The target is small ribosomal subunit protein uS15.

Target sequence: MAISQERKNEIIKEYARHEGDTGSPEVQIAVLTEDINQLNEHARTHKKDHHSYRGLMKKIGHRRNLLAYLRKTDIQRYRELIQRLGLRR

Starting minibinder sequence: SEEEDERQDKDAKDILEDFVKDIDEIEEEYGGGDPEEFRRQLLKAFRKYFRRAMRIKRKYPKDSEGHVVGKEYADILRLSIKLHSQ

Structure prediction before any mutation:
Amino acid sequence: MAISQERKNEIIKEYARHEGDTGSPEVQIAVLTEDINQLNEHARTHKKDHHSYRGLMKKIGHRRNLLAYLRKTDIQRYRELIQRLGLRR
Amino acid sequence: SEEEDERQDKDAKDILEDFVKDIDEIEEEYGGGDPEEFRRQLLKAFRKYFRRAMRIKRKYPKDSEGHVVGKEYADILRLSIKLHSQ
Repeated sequence: MAISQERKNEIIKEYARHEGDTGSPEVQIAVLTEDINQLNEHARTHKKDHHSYRGLMKKIGHRRNLLAYLRKTDIQRYRELIQRLGLRR
Repeated sequence: SEEEDERQDKDAKDILEDFVKDIDEIEEEYGGGDPEEFRRQLLKAFRKYFRRAMRIKRKYPKDSEGHVVGKEYADILRLSIKLHSQ
């Protein structure tokens, strides 16, 4: 169901703003974006339905909350992140 | 604008909260009973929130956070409807 730890570590390294950064909005949003993508693929192949769609919508909501925080606190970081992740369509 | 940002943030938060609440109620009332009735109730909710997600998507400019979140929720709900329909 979840993103592998190996893939998560790659994303953390890619989106870290500074050495040791594992929790900045950019890192969290990037991990959530990959997790959401994998969960979308998982949901397409499974008929287990009572909680899978709830969890996916909650993750999208969480990512949106982090994006709103970043937009409010640093618009340039927000714009750069949106571009990198392709979220601005 | 800052006012539009707040509006789209509220719309996105409200649809999620309302959806989770409705799904919880359906699970509690129907989850231990007839599987076909449970599925019908889930489909009813998925369709309700699909329409609401589409309204949010269309309410906001393309490339806005409101449009994107509305689209993302609508896409999930469209897939959910497909998977639960026979």

Every structure and binding effect described here was predicted by computation, not measured.

Round 1 applied Asp9Ser + Tyr73Glu to the starting binder, the first baseline. Asp9, in helix 1, had formed salt bridges with target Arg64 and Arg71. Tyr73, in helix 3, had rested against target Met57 and Ile60 and hydrogen-bonded to the backbone of Met57 and Gly61. Predicted affinity fell, and the edits were dropped. The variant could not be placed reliably on the target, so lost charge pairing and lost aromatic packing were only possible causes.

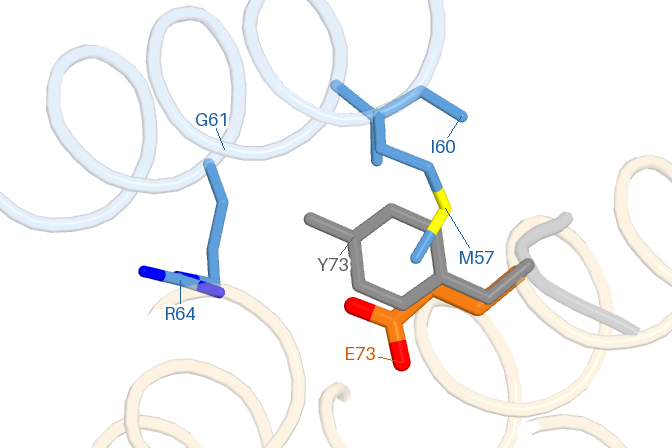
Tyr73Glu is shown with the old side chain in gray, the new one in orange, and target Met57, Ile60, Gly61 and Arg64 in blue. Dashes in these pictures mark polar contacts in a single prediction; some don't hold up in repeat predictions, and the text doesn't count them.

Round 2 tested Ile23Trp + Glu65Tyr. Ile23, in helix 1, had grazed target Arg54, while Glu65, in helix 3, had made a salt bridge with target Arg71 and a hydrogen bond to Tyr78. The variant was a poorer predicted binder and was set aside. Again no dependable complex emerged, and neither edit could be blamed alone.

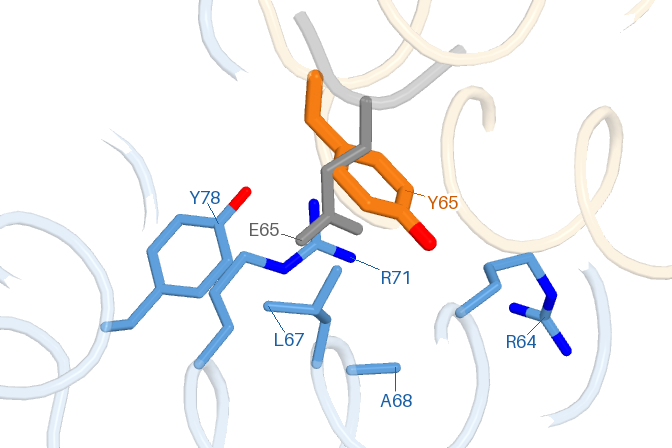
Glu65Tyr is shown near target Arg64, Arg71 and Tyr78.

Round 3 introduced Val69Phe in helix 3, where valine had brushed target Arg64. Predicted affinity was essentially unchanged, so valine stayed. The ring lay against target Ile60 and Arg64, but this added contact brought no evident benefit.

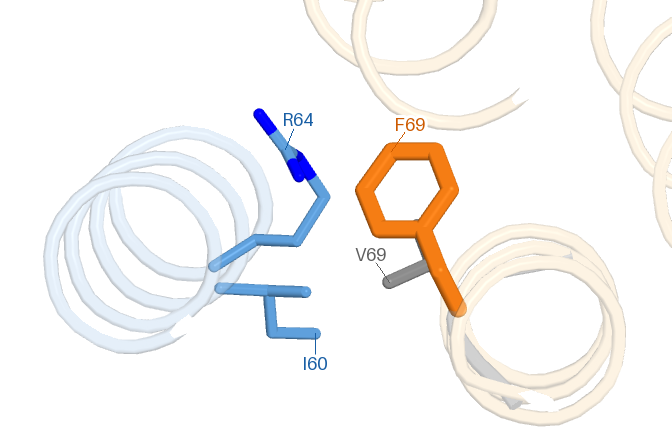
Val69Phe appears beside target Ile60 and Arg64.

Round 4 combined Leu42Tyr + Asp63Pro. Leu42, in helix 2, had lacked a consistent partner, and Asp63, in a loop, had shared a backbone hydrogen bond with target Arg89. The predicted effect was neutral, and the baseline stood. Tyr42 reached target His50, while proline, which has no amide hydrogen, lost the bond to Arg89. Gains and losses may have cancelled.

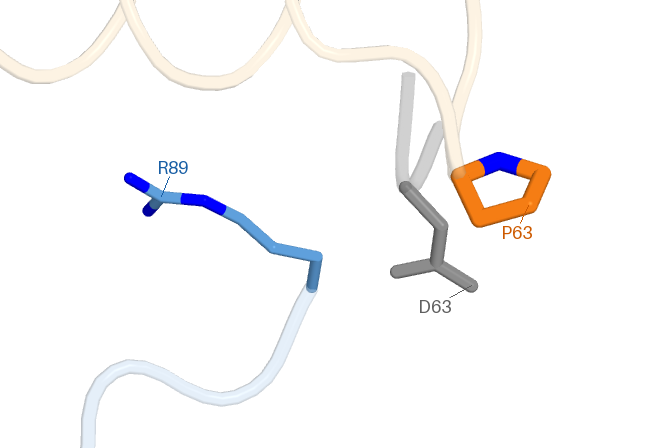
Asp63Pro is shown with target Arg89, the old binder superimposed on the new pose.

Round 5 made the edit Leu83His in helix 3, where leucine had only skimmed target Ala43. Predicted affinity rose sharply, and the variant became the baseline. His83 packed against target Lys47 and hydrogen-bonded to Tyr53, while binder Glu27 and Leu42 gained contacts with target His50. A ring able both to pack and to hydrogen-bond probably suited this partly polar patch.

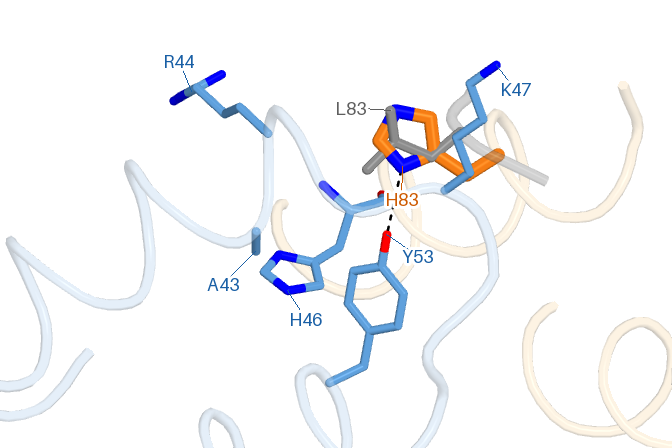
Leu83His is shown among target Ala43, Lys47 and Tyr53.

Round 6 tried Glu27Asn + His84Tyr. Glu27, in helix 1, had hydrogen-bonded to target His50, and His84, in helix 3, had touched target Lys48 and Tyr53. The pair was predicted to impair binding and was discarded. Tyr84 added hydrogen bonds to the target backbone from Lys48 to His50, but Asn27 scarcely reached His50. Losing the longer, charged glutamate may have outweighed the new bonds, although the edits were not tested separately.

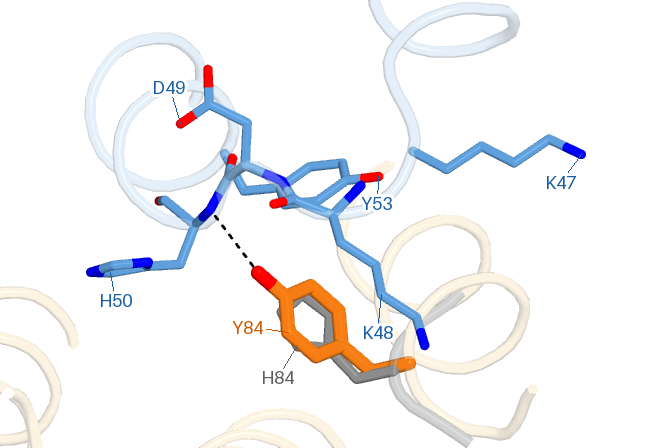
His84Tyr appears with target Lys48, Asp49, His50 and Tyr53.

In round 7, Leu79Ile changed a helix 3 residue that had leaned on target Tyr53. The predicted effect was negative, so leucine remained. Ile79 met target Arg44 instead, and binder Glu27 and Phe38 lost their contacts with target His50. Branching next to the backbone may have altered how the helix sat.

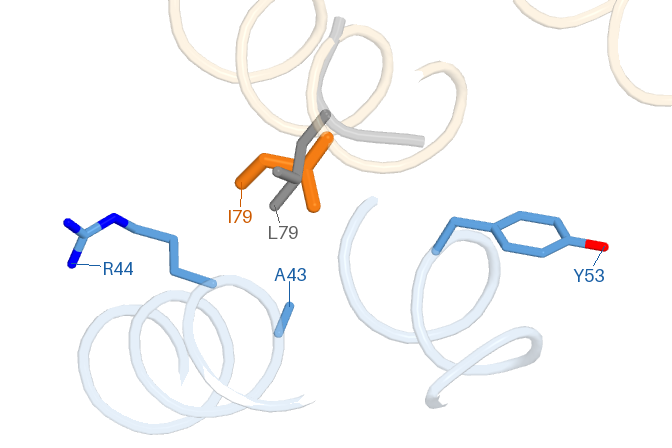
Leu79Ile is shown with target Ala43, Arg44 and Tyr53.

Round 8 examined Ile76Val, in the middle of helix 3, where isoleucine had contacted target Tyr53, Leu56, Met57 and Ile60. This edit was expected to enhance affinity and joined the baseline. Valine kept all those partners but Ile60, and binder Tyr73 lost its hydrogen bond to the backbone of target Met57. These losses did not explain the gain, though a smaller nonpolar side chain may have fitted with less strain.

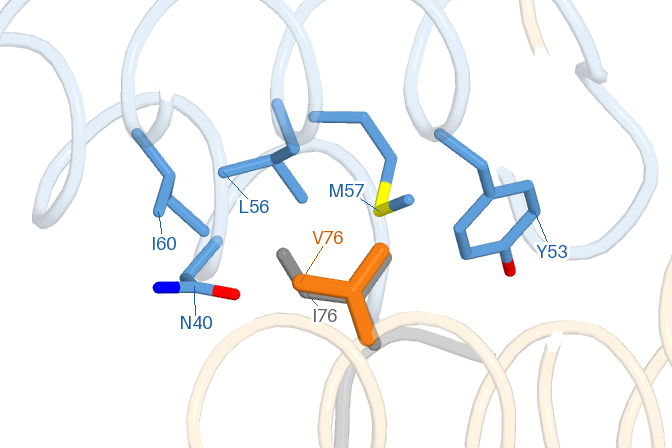
Ile76Val is shown against target Tyr53, Leu56, Met57 and Ile60.

Round 9 tested Glu65Phe, replacing the binder's link to target Arg71 and Tyr78. Predicted affinity declined, and glutamate was retained. Phe65 lay on target Arg64, which lost its salt bridge with binder Asp9 and gained one with binder Glu72. Nonpolar packing apparently could not replace a carboxylate that paired with arginine and accepted a hydrogen bond.

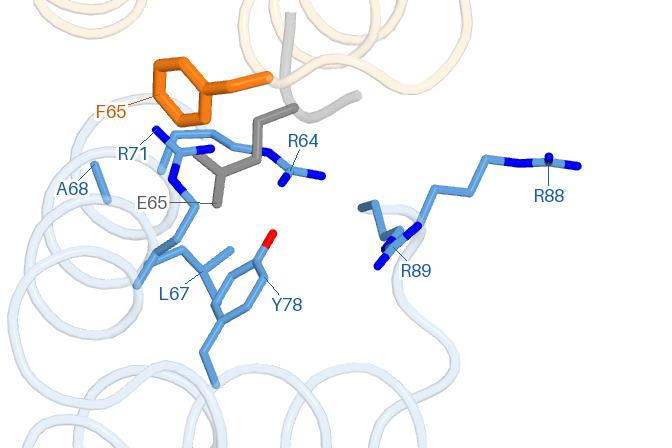
Glu65Phe appears near target Arg64, Arg71 and Tyr78.

Round 10 introduced Ser64Trp + Ser80Trp. Ser64, in a loop, had lightly touched target Arg88, and Ser80, in helix 3, had sat against target Tyr53. The result was a much poorer predicted binder, and both serines stayed. Trp64 spread over target Arg64, Leu67, Ala68, Arg71 and Tyr78, and Trp80 over target Ala43, Lys47, Asp49 and Tyr53. The wider contact did not account for the loss, but either bulky ring might have crowded the interface.

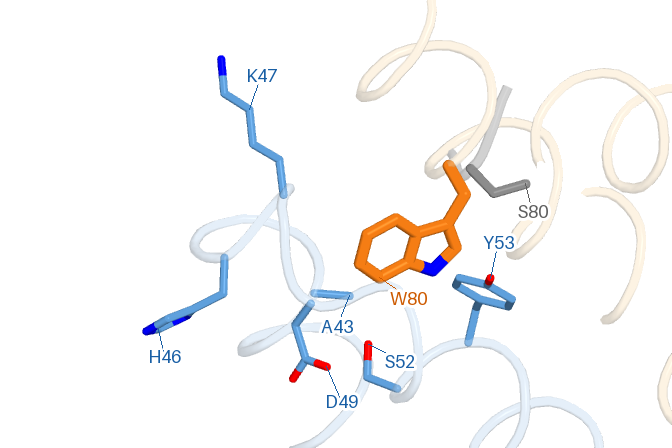
Ser80Trp is shown among target Ala43, Lys47, Asp49 and Tyr53.

In round 11, Tyr73Ile replaced the binder ring that had covered target Met57 and Ile60. It was expected to reduce affinity and was not kept. Ile73 reached only Met57, and binder Val76 lost touch with target Tyr53. The shorter, branched side chain probably filled this site less well.

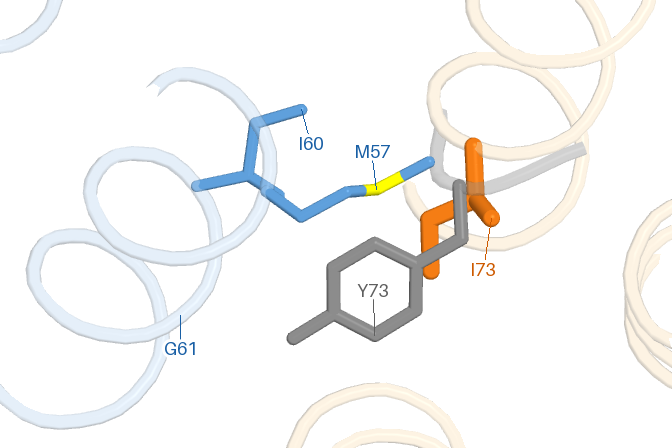
Tyr73Ile appears with target Met57, Ile60 and Gly61.

Round 12 restored the starting residue with His83Leu, where histidine had contacted target Lys47 and hydrogen-bonded to Tyr53. Predicted affinity fell steeply, so histidine remained. Leucine still touched Lys47 but could not form the bond, and binder Phe38 and Leu42 lost contact with target His50. Together with round 5, this suggested that the polar ring helped seat this end of the binder.

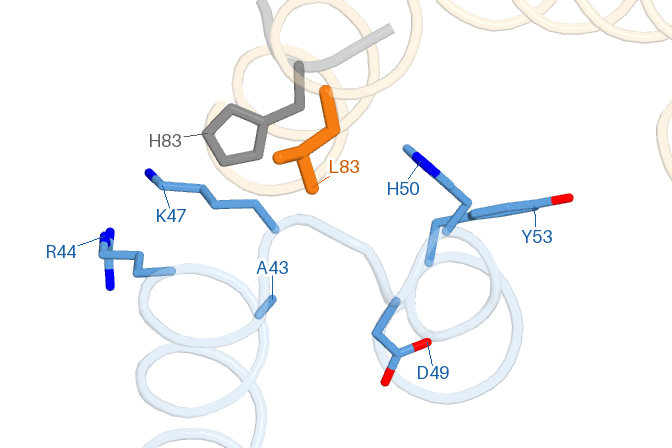
His83Leu is shown near target Lys47, His50 and Tyr53.

Round 13 tried Tyr73Phe, removing only the hydroxyl from the ring lying on target Met57 and Ile60. The edit was predicted to impair binding and was rejected. Phe73 kept both contacts and added target Gly61. The hydroxyl therefore seemed to matter, although the contacts did not show why, since baseline Tyr73 no longer made a steady hydrogen bond to the target.

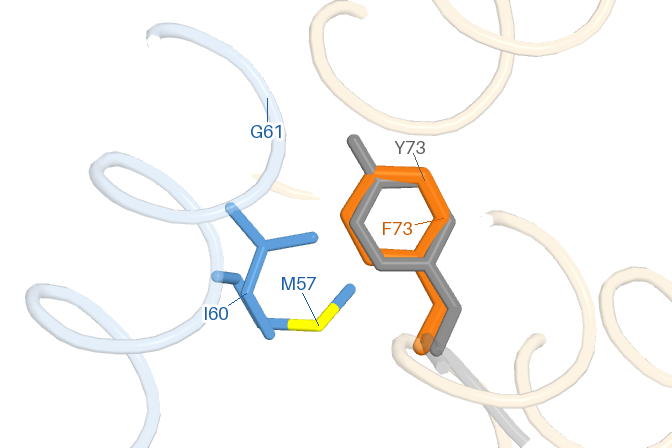
Tyr73Phe is shown beside target Met57, Ile60 and Gly61.

Round 14 applied Leu79Pro to the binder leucine resting on target Tyr53. The predicted effect was strongly negative, and the baseline held. Pro79 touched target Lys47 instead, while binder Val76 and His83 lost, respectively, their packing and hydrogen bond with Tyr53. Proline interrupts helical hydrogen bonding and probably distorted helix 3.

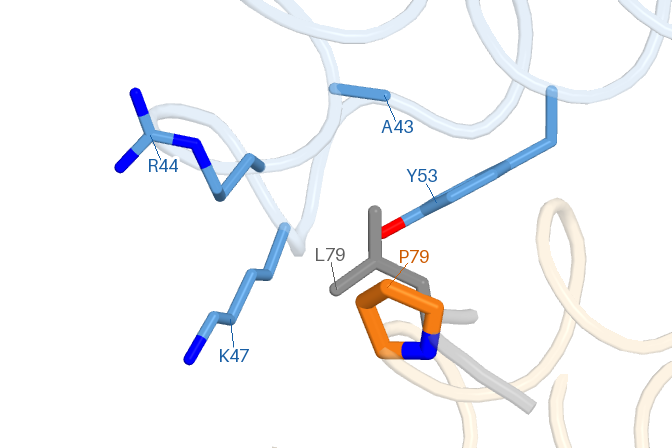
Leu79Pro appears among target Ala43, Arg44, Lys47 and Tyr53.

Round 15 examined Val76Ser, where valine had nestled against target Tyr53, Leu56 and Met57. Predicted affinity dropped greatly, so valine stayed. Serine retained only Leu56, and binder Leu79 and Ser80 also parted from Tyr53. It was probably too small and polar for this hydrophobic patch.

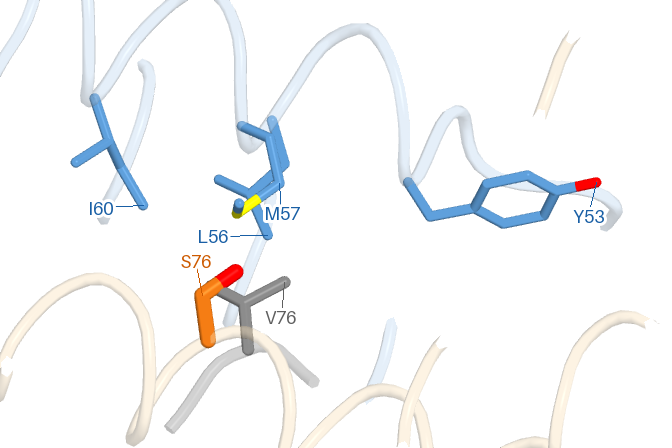
Val76Ser is shown with target Tyr53, Leu56, Met57 and Ile60.

Round 16 paired Leu79Val + Gln86Trp. Leu79 had packed against target Tyr53, and the terminal Gln86 had grazed target Lys48. The combination was expected to reduce affinity and was dropped. Val79 contacted target Ala43 rather than Tyr53, and Trp86 found no lasting partner. The shift resembled that in round 7, although either edit could have contributed.

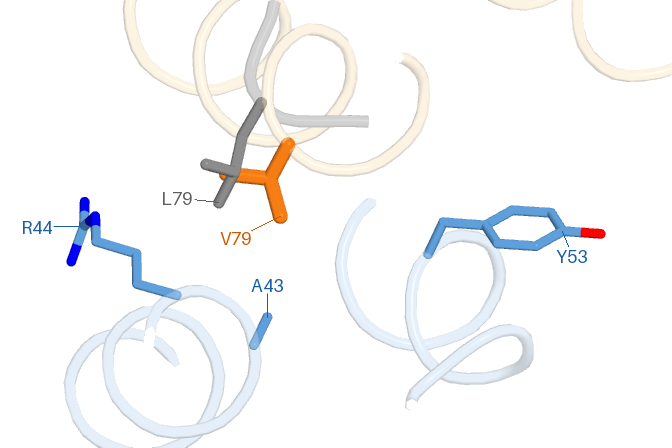
Leu79Val appears beside target Ala43, Arg44 and Tyr53.

Round 17 made Ala12Thr + Ile15Leu in helix 1. Ala12 had only brushed target Arg64, and Ile15 had made no consistent contact. The pair was predicted to improve binding and was adopted. Thr12 hydrogen-bonded to Arg64, Leu15 lightly met target Met57, and binder Leu79 gained contacts with target Ala43 and Arg44. The new hydroxyl, able to accept a hydrogen bond from arginine, was a plausible cause, but neither edit was tested alone.

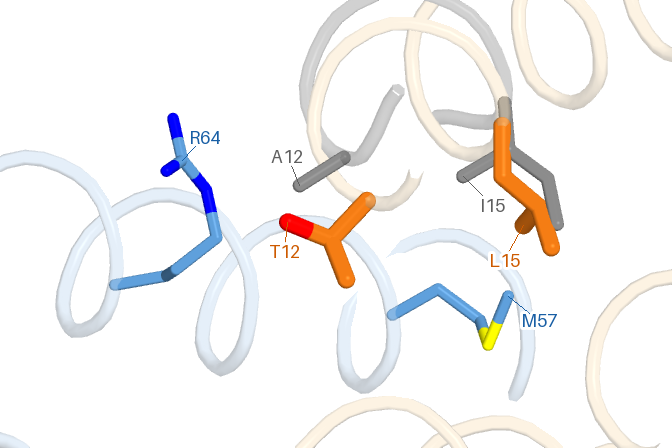
Ala12Thr + Ile15Leu is shown with target Met57 and Arg64.

The best design carried Ala12Thr + Ile15Leu + Ile76Val + Leu83His. It was a far better predicted binder than the start, with a confidently modelled interface.

Final sequence: SEEEDERQDKDTKDLLEDFVKDIDEIEEEYGGGDPEEFRRQLLKAFRKYFRRAMRIKRKYPKDSEGHVVGKEYADVLRLSIKHHSQ

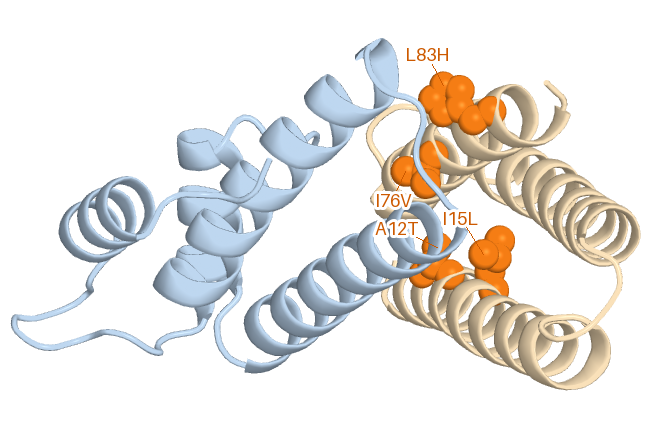
The final complex is shown with the target in pale blue, the binder in pale orange, and side chains that differ from the start as orange spheres.

Against uS15, the predictions favored a closely fitted nonpolar center bordered by polar contacts. On binder helix 3, the clearest preference was for histidine at 83, packing against target Lys47 and hydrogen-bonding to Tyr53. The target patch of Tyr53, Leu56, Met57 and Ile60 was best served by compact, nonpolar valine at binder position 76, leucine at 79 and tyrosine, with its hydroxyl, at 73.

Around that center, the predictions favored glutamate at binder position 65, facing target Arg71 and Tyr78. The best model also paired binder Asp5, Asp9 and Asp24 with target arginines and Thr12 with target Arg64, though their separate contributions were not established. The predictions disfavored proline or beta-branched residues at 79, serine at 76, tryptophans at 64 and 80 together, and variants that removed acidic interface residues. Added contact alone was no assurance of higher predicted affinity.